Researcher: The surface this nanobody covers, on a bacterial AraC family transcriptional regulator, is part strand and part helix, with aromatic side chains on both.

The target is: MSAELLIAERFALDDLSFVEMVVWQLEAPVAGCEHALKYRLAYVIEGRCVVRYDNEAGKGDHRHIGGREMQYTFRSLDALQIDFWSDVSEREARK

The starting binder is: DVQLQASGGGSVQAGGSLRLSCVASQNILIFYLLGWYRQVPGSQRERVALIPYEVKIYAGSVEGRFTISRDNAKNSIYLQMNNLKPEDSAVYYCRAARGSDYWGQGTQVTVSS

A model of the two together, with the target as the first chain:
């Protein structure tokens, strides 16, 4: 079973924080999902993951904000990126 | 290689406005994390504003006063700075990042009380 890597980026935002984004296109739906994009997107401050979007654990699409896990409604890769960066923007404003 | 040219700095009185510009040497802005940072002597460079994808991100100290924008047709990003304060005085650097970091040469902003 093959997968195509669509996004693999790591961005230092400042000396204490970074974002990592990895997205694969699969040939079959991701376990627990009705779509075939497998992803993990993370925003980390001082070694602590503050925002995470992922669907790699077999429990469908999820997002984590400050330790709270919530179901995420996946719409598209574009929407995923906007949703993730919007959460990052909200947390960056509190720094 | 990406080259960034920053401009628009200067001296203003508190409450004034400036607009910074940064032009890239090639049409790259769609794929890069773009932003503005600033540095005062003796301190680490700090993030001011980023424009990842279609989202704008600001440091709390400038939110509501500064606006980042980009013009992909001109390979440029901008920072509109309103209601400037003395603590905004710094060298401002534009950044474009994808795998590697590219930085402009800096433009000085000096705000007098």
């Amino acid at each position: 079973m093959s997968a195509e890597l669509l996004i693999a980026e790591r961005f230092a935002l400042d000396d204490l924080s970074f974002v990592e984004m990895v997205v694969w296109q699969l040939e079959a739906p991701v376990a627990g999902c009705e779509h075939a994009l497998k992803y993990r997107l993370a925003y980390v401050i001082e070694g602590r993951c503050v925002v995470r979007y992922d669907n790699e654990a077999g429990k469908g699409d999820h997002r984590h904000i400050g330790g709270r896990e919530m179901q995420y409604t996946f719409r598209s890769l574009d929407a995923l990126q906007i949703d993730f960066w919007s959460d990052v923007s909200e947390r960056e404003a509190r720094k | 290689d990406v080259q960034l040219q920053a401009s628009g700095g200067g001296s203003v009185q508190a409450g004034g406005s400036l607009r910074l510009s940064c032009v890239a040497s090639q049409n790259i802005l769609i794929f890069y994390l773009l932003g503005w940072y600033r540095q005062v002597p003796g301190s680490q460079r700090e993030r001011v504003a980023l424009i990842p994808y279609e989202v704008k991100i600001y440091a709390g100290s400038v939110e509501g006063r500064f606006t980042i924008s980009r013009d992909n047709a001109k390979n440029s990003i901008y920072l509109q700075m309103n209601n400037l304060k003395p603590e905004d005085s710094a060298v401002y650097y534009c950044r474009a990042a994808r795998g590697s970091d590219y930085w402009g040469q800096g433009t000085q902003v000096t705000v007098s009380s």

How do they meet?

Modeller: Every structure and outcome here is computed, and none is measured. Numbering runs sequentially along each chain, without an antibody scheme. The binder's CDR1 and CDR3 meet the target's strand residues Glu9, Phe11 and Ala12, while CDR2 lies along the target's helical stretch from Asp78 to Glu92, including Trp85. Each variant is compared with the baseline, the best design so far.

Researcher: Binder Pro52 rests on target Trp85, binder Val55 on target Ile82 and Trp85, and binder Arg95 hydrogen-bonds to the target's Ala12 backbone. Is the binder improved by P52Q, V55T and R95G?

Modeller: It appears not; predicted binding is far worse. No reliable pose emerges, so contacts cannot tell us which mutation is responsible.

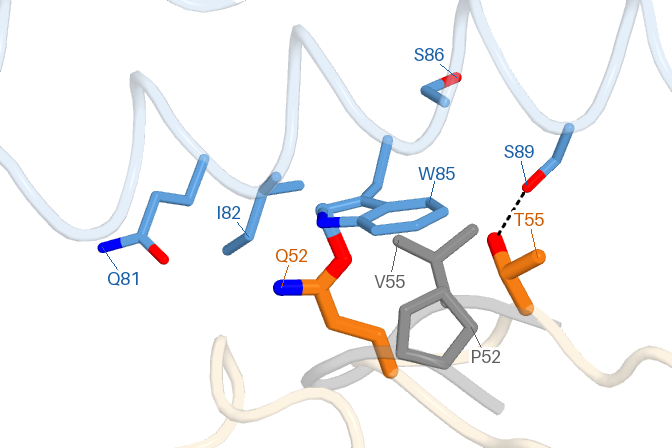
V55T and P52Q near target Ile82 and Trp85, with old side chains gray, new ones orange and target residues blue. Throughout, dashed lines are the polar contacts of just the one model drawn; the description keeps to bonds found in a majority of the models.

Researcher: L33T, Y53I and R95N replace Arg95, the CDR1 leucine against target Phe11, and the CDR2 tyrosine against target Asp78, Gln81 and Ile82. Does this variant bind more poorly, as my colleague thinks?

Modeller: Yes, far more poorly in the prediction. The binder cannot be placed with confidence, perhaps because all three loops are disturbed together.

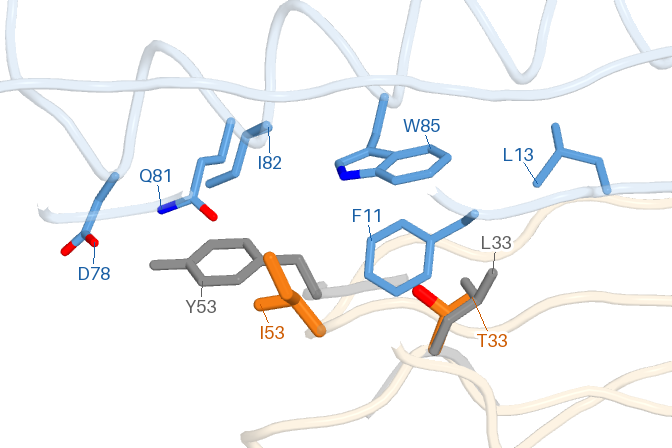
Y53I and L33T, with the variant laid onto the earlier pose, near target Phe11, Asp78 and Ile82.

Researcher: Predict the effect of Y53L, E54M and R95P on complex formation. The position new to us, binder Glu54, only grazes target Ile82.

Modeller: Complex formation is predicted to be strongly disfavoured, again without a trustworthy pose. Proline cannot supply arginine's hydrogen bond and might distort the base of CDR3, but its effect is not isolated.

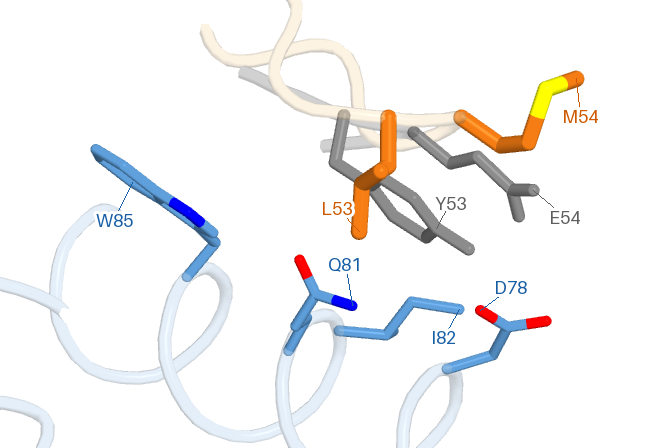
Y53L and E54M beside target Asp78, Gln81 and Ile82.

Researcher: Binder Leu33 touches target Phe11, and binder Ile57 lies across target Trp85, Ser89 and Glu92. Would you label L33F with I57W a gain, a loss or neutral?

Modeller: A large predicted loss. The phenylalanine adds target Leu13 and Trp85, but the new tryptophan is off target Trp85, and binder Arg98 loses its salt bridge to target Glu9. The extra bulk may shift how the loops sit.

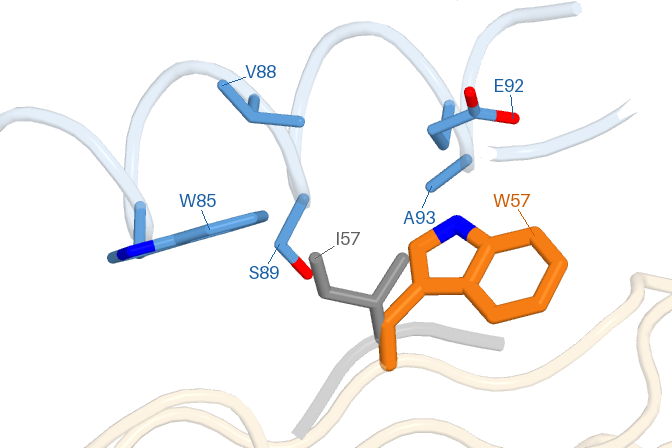
I57W beside target Trp85, Ser89 and Glu92.

Researcher: Suppose the binder carries Y53F and R98Y, replacing the tyrosine that hydrogen-bonds to target Asp78 and the arginine paired with target Glu9. Gain, loss or no real change?

Modeller: A predicted gain, and both mutations enter the baseline. Binder Phe53 still lies against target Asp78, Gln81 and Ile82, while binder Tyr98 just brushes target Glu9. Binder Tyr32 now settles onto target Phe11 and Met21. That nonpolar contact may outweigh the lost polar bonds, which must compete with water.

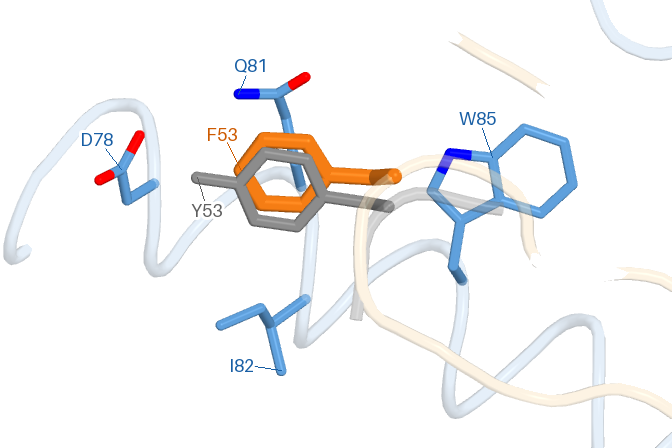
Y53F among target Asp78, Gln81 and Ile82.

Researcher: Binder Tyr32 also hydrogen-bonds to target Gln81 and Trp85, while binder Leu50 now hardly reaches target Leu13. Are Y32Q and L50W bad news for binding?

Modeller: Yes, very bad news in the prediction. Binder Trp50 meets target Leu13 and Trp85, but binder Gln32 keeps only target Phe11. Losing the tyrosine's link between strand and helix is a plausible cause, as is crowding by the tryptophan.

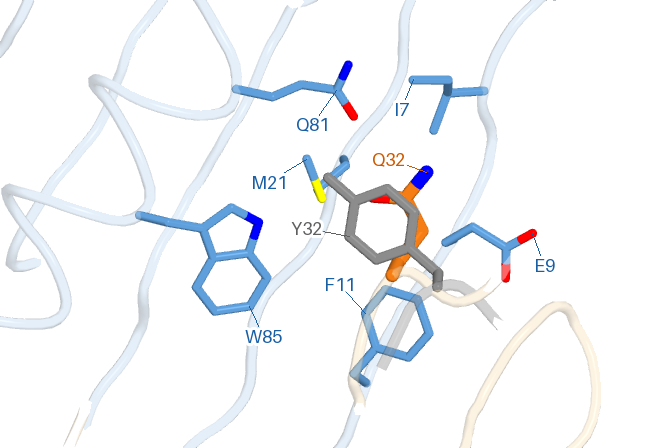
Y32Q near target Phe11, Met21, Gln81 and Trp85.

Researcher: Is the binder improved by P52N, F53K and Y58L? The proline touches target Trp85, the phenylalanine covers target Asp78, Gln81 and Ile82, and the tyrosine skims target Glu92 and Ala93.

Modeller: It appears not; computed binding worsens greatly. Binder Asn52 hydrogen-bonds to target Trp85, but the lysine retains only target Gln81 and the leucine makes no lasting contact. A flexible, charged chain probably replaces the ring poorly, even with an aspartate nearby.

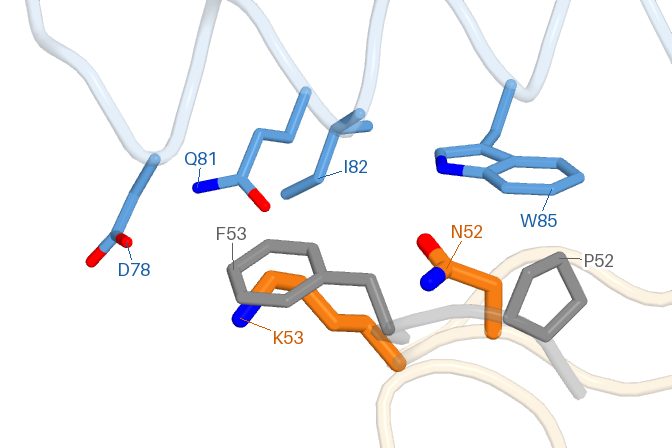
F53K and P52N near target Asp78, Gln81 and Trp85.

Researcher: Y32R, L33W and R95Y change the binder's link between strand and helix, its neighbour on target Phe11, and the partner of target Ala12. Is my colleague justified in expecting poorer binding?

Modeller: Yes, predicted binding is worse. Binder Arg32 forms a salt bridge with target Glu9, and both new rings touch target Phe11. However, the hydrogen bonds to the backbone of target Ala12 and Leu13 disappear, along with those of binder Tyr32. The new contacts apparently fail to compensate.

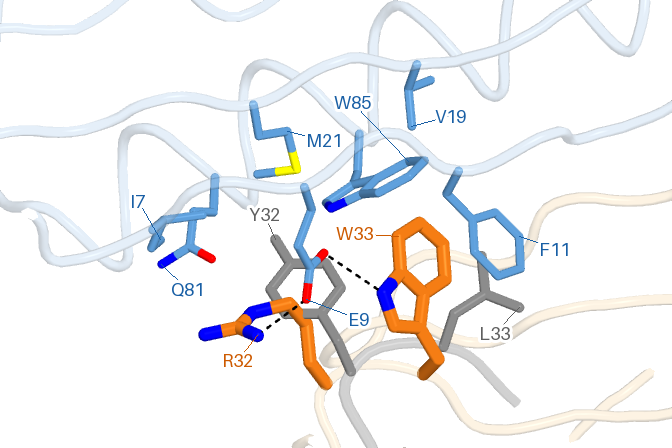
Y32R and L33W near target Glu9, Phe11, Val19 and Trp85.

Researcher: What do you predict for complex formation with Y32Q and P52A? Both old residues touch target Trp85, and the tyrosine also reaches target Phe11, Met21 and Gln81.

Modeller: It is predicted to be strongly disfavoured. Binder Ala52 stays on target Trp85, whereas the glutamine again holds only target Phe11. That points toward Y32Q without proving it.

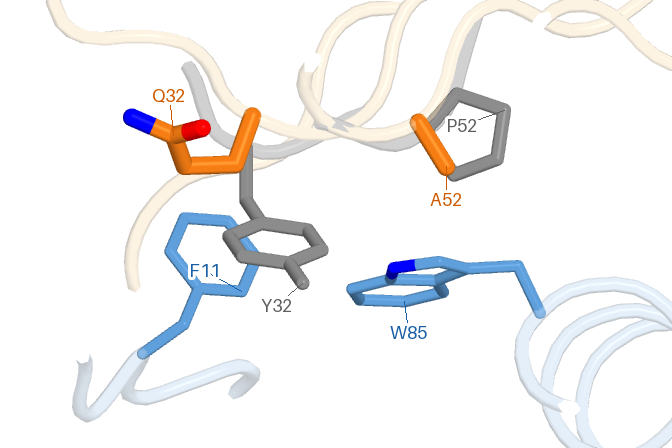
Y32Q and P52A near target Phe11 and Trp85, with the old binder laid onto the new pose.

Researcher: Binder Val55 sits on target Ile82 and Trp85, and binder Tyr58 is at the fringe, by target Glu92. Label V55I with Y58F: gain, loss or neutral?

Modeller: Neutral in the prediction, so the baseline stays. The isoleucine keeps target Trp85 and trades target Ile82 for Ser86, while the phenylalanine has no steady partner. These conservative mutations seem to exchange similar contacts.

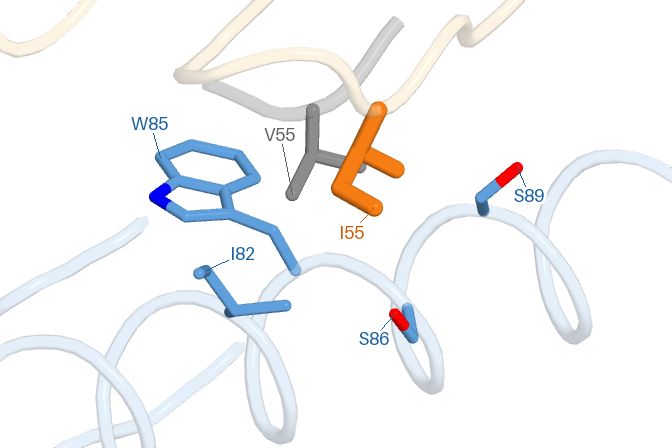
V55I beside target Ile82, Trp85 and Ser86.

Researcher: Say we introduce Y32M, P52A and K56I. The tyrosine spans target Phe11, Met21, Gln81 and Trp85, the proline touches target Trp85, and the lysine's backbone bonds to target Ser89. Gain, loss or no real change?

Modeller: A predicted gain, and all three join the baseline. Binder Met32 touches target Phe11, Met21 and Trp85, and the other two positions keep their contacts. P52A also accompanied Y32Q, so the contrast suggests that nonpolar reach at position 32 matters more than hydrogen bonding, though K56I may contribute.

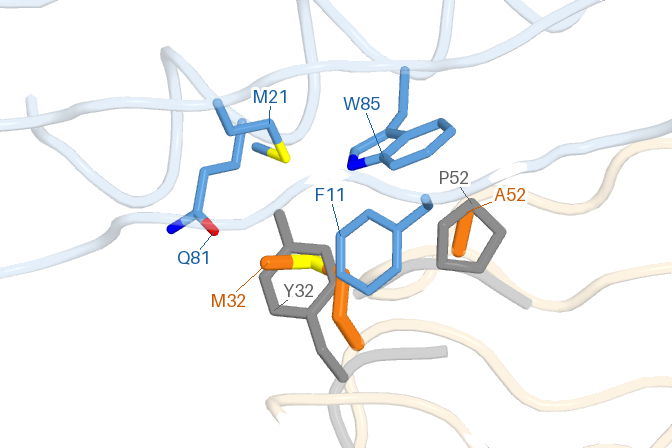
Y32M and P52A among target Phe11, Met21 and Trp85.

Researcher: Binder Arg95 bonds to target Ala12, and the backbone of binder Gly99 to target Glu9. Are R95G and G99L bad news?

Modeller: Yes, expected binding falls sharply. The leucine touches target Ala12, but both hydrogen bonds vanish and binder Tyr98 slips off target Glu9. Those bonds probably hold CDR3 against the strand.

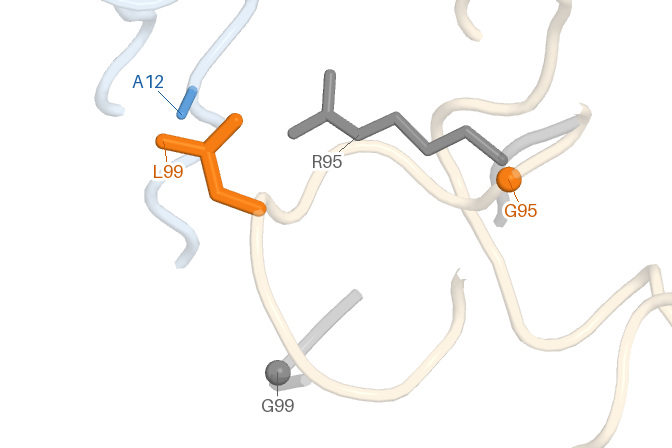
G99L and R95G near target Ala12, with the old binder laid onto the new pose.

Researcher: Do M32V, I56N and I57S improve the binder? Its Met32 and Ile57 both reach target Trp85, and its Ile56 bonds through the backbone to target Ser89.

Modeller: It appears not; modelled binding is far weaker. The backbone bond survives, but the valine keeps only target Phe11 and the serine only target Ser89. Both seem too short to reach the target's tryptophan.

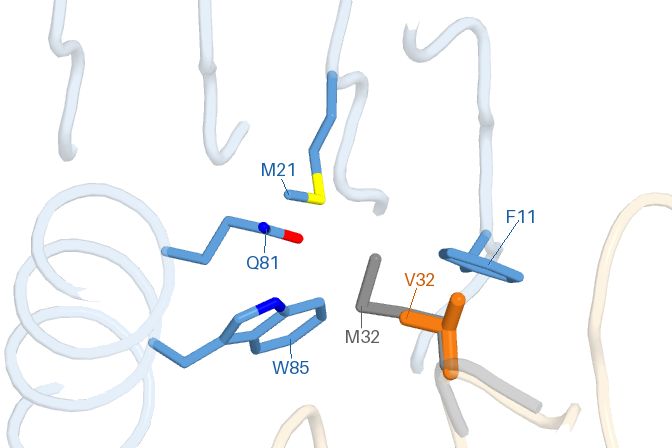
M32V near target Phe11, Met21 and Trp85.

Researcher: I56N and I57E alter the same two binder isoleucines, beside target Trp85, Ser89 and Glu92. My colleague expects weaker binding than the baseline. Do you agree?

Modeller: Yes, it is predicted to be much weaker. The asparagine preserves the backbone bond, but binder Glu57 leaves target Trp85 and puts a negative charge beside target Glu92. Repulsion and lost nonpolar contact are the likely costs.

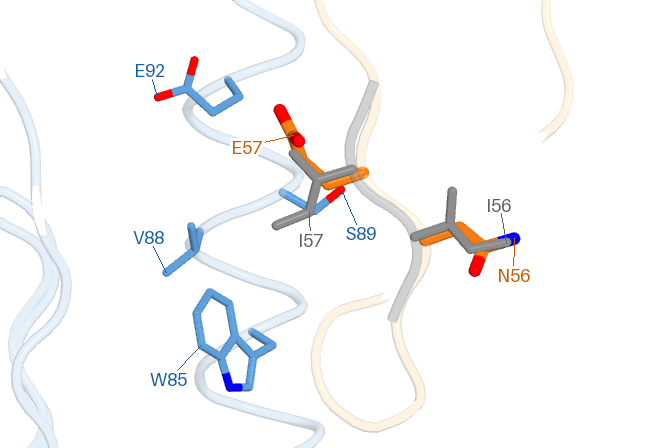
I57E and I56N beside target Trp85, Ser89 and Glu92.

Researcher: Predict how V55L and R95L affect complex formation. The valine contacts target Ile82 and Trp85, and the arginine the target's Ala12 backbone.

Modeller: The complex is predicted to be heavily disfavoured, with no dependable pose. Leucine cannot make arginine's side-chain hydrogen bond, which may matter, but there are no contacts to confirm it.

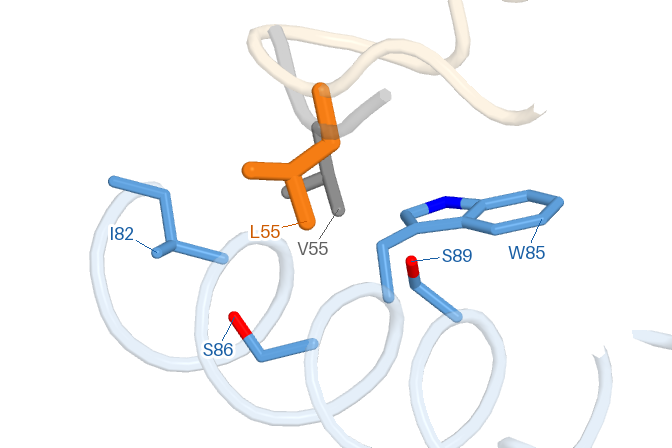
V55L near target Ile82, Trp85 and Ser89.

Researcher: How would you label L33Y, L50E and V55I: gain, loss or neutral? Binder Leu33 now touches target Phe11 and Trp85, binder Leu50 grazes target Leu13, and the valine meets target Ile82 and Trp85.

Modeller: A large computed loss, with a different pose. The tyrosine hydrogen-bonds to target Gln81 and Trp85, the glutamate lies on target Phe11, and the isoleucine shifts toward target Val88 and Ser89. V55I was tolerated earlier, so I suspect the bulk at 33 or the charge against a nonpolar ring.

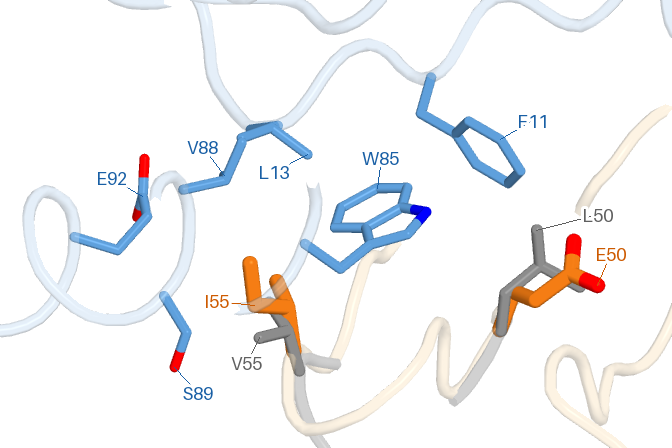
V55I and L50E near target Phe11, Trp85 and Val88, with the old binder laid onto the new pose.

Researcher: Imagine L33I, R95Y and G99L, replacing the leucine on target Phe11 and Trp85 and the CDR3 partners of target Ala12 and Glu9. Gain, loss or no real change?

Modeller: A large loss is predicted. The isoleucine keeps both aromatic contacts, but binder Tyr95 finds no stable partner and binder Leu99 scarcely reaches target Glu9. The damage probably lies in CDR3.

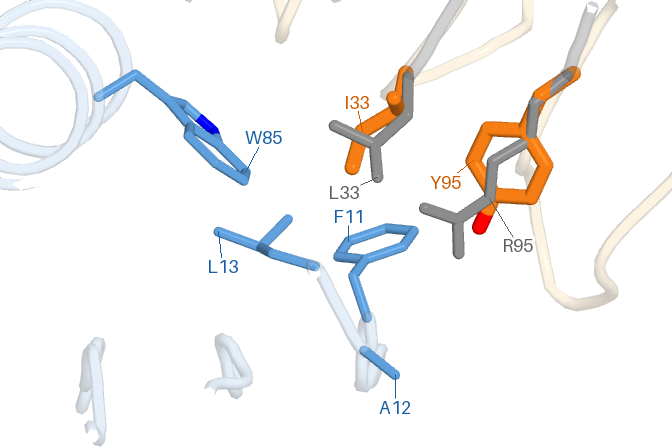
L33I and R95Y near target Phe11, Ala12 and Trp85.

Researcher: Are I56A, R95N and Y98F bad news? The old residues contact target Ser89, Ala12 and Glu9, respectively.

Modeller: Yes, predicted binding is far worse. The alanine keeps the backbone bond, but the asparagine disengages and the phenylalanine only brushes target Glu9. Binder Tyr37 also loses its bond to the target's Leu13 backbone, which binder Arg47 takes up. The grip on the strand appears to loosen.

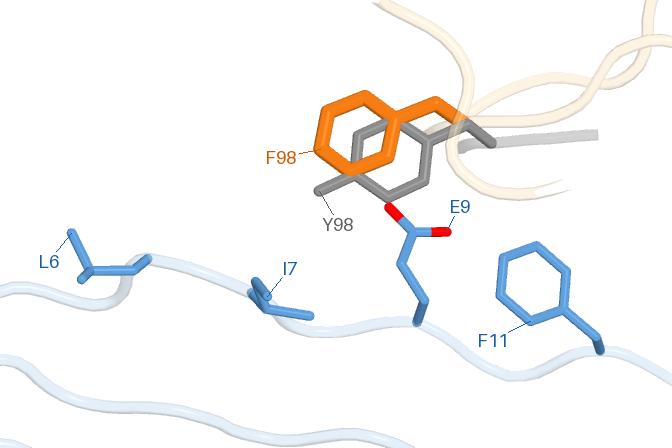
Y98F near target Leu6, Ile7, Glu9 and Phe11.

Researcher: Which design comes out best overall?

Modeller: The one carrying Y32M, P52A, Y53F, K56I and R98Y. It is predicted to bind far better than the starting binder, with a confidently modelled interface.

Its sequence is: DVQLQASGGGSVQAGGSLRLSCVASQNILIFMLLGWYRQVPGSQRERVALIAFEVIIYAGSVEGRFTISRDNAKNSIYLQMNNLKPEDSAVYYCRAAYGSDYWGQGTQVTVSS

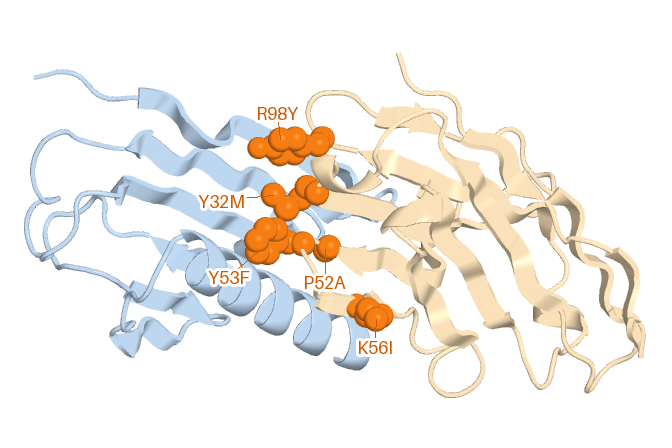
The whole final complex, with the target pale blue, the binder pale orange and side chains that differ from the start as orange spheres.

Researcher: What does this target want from a binder?

Modeller: The predictions favour nonpolar cover for target Phe11 and Trp85. Binder position 32 does best with a long, largely nonpolar side chain that reaches both, as well as target Met21, with leucine beside it at 33. Along the helix, they favour phenylalanine at binder position 53, a compact residue at 52, valine or isoleucine at 55, and isoleucine at 57. Position 56 bonds through its backbone with every side chain tried.

Along the strand, they favour keeping the hydrogen bonds from binder Arg95, Tyr37 and Gly99 to target Ala12, Leu13 and Glu9, respectively. Binder Arg47 adds a salt bridge to target Glu92 on the helix. Every variant replacing Arg95 fares worse, though always alongside other mutations.

Since all the mutations come in groups, the warnings are inferences too. In the binder, avoid short or strongly polar residues at 32 and 57, large rings at 33 and 57, lysine at 53, and negative charge facing target Glu92 or Phe11.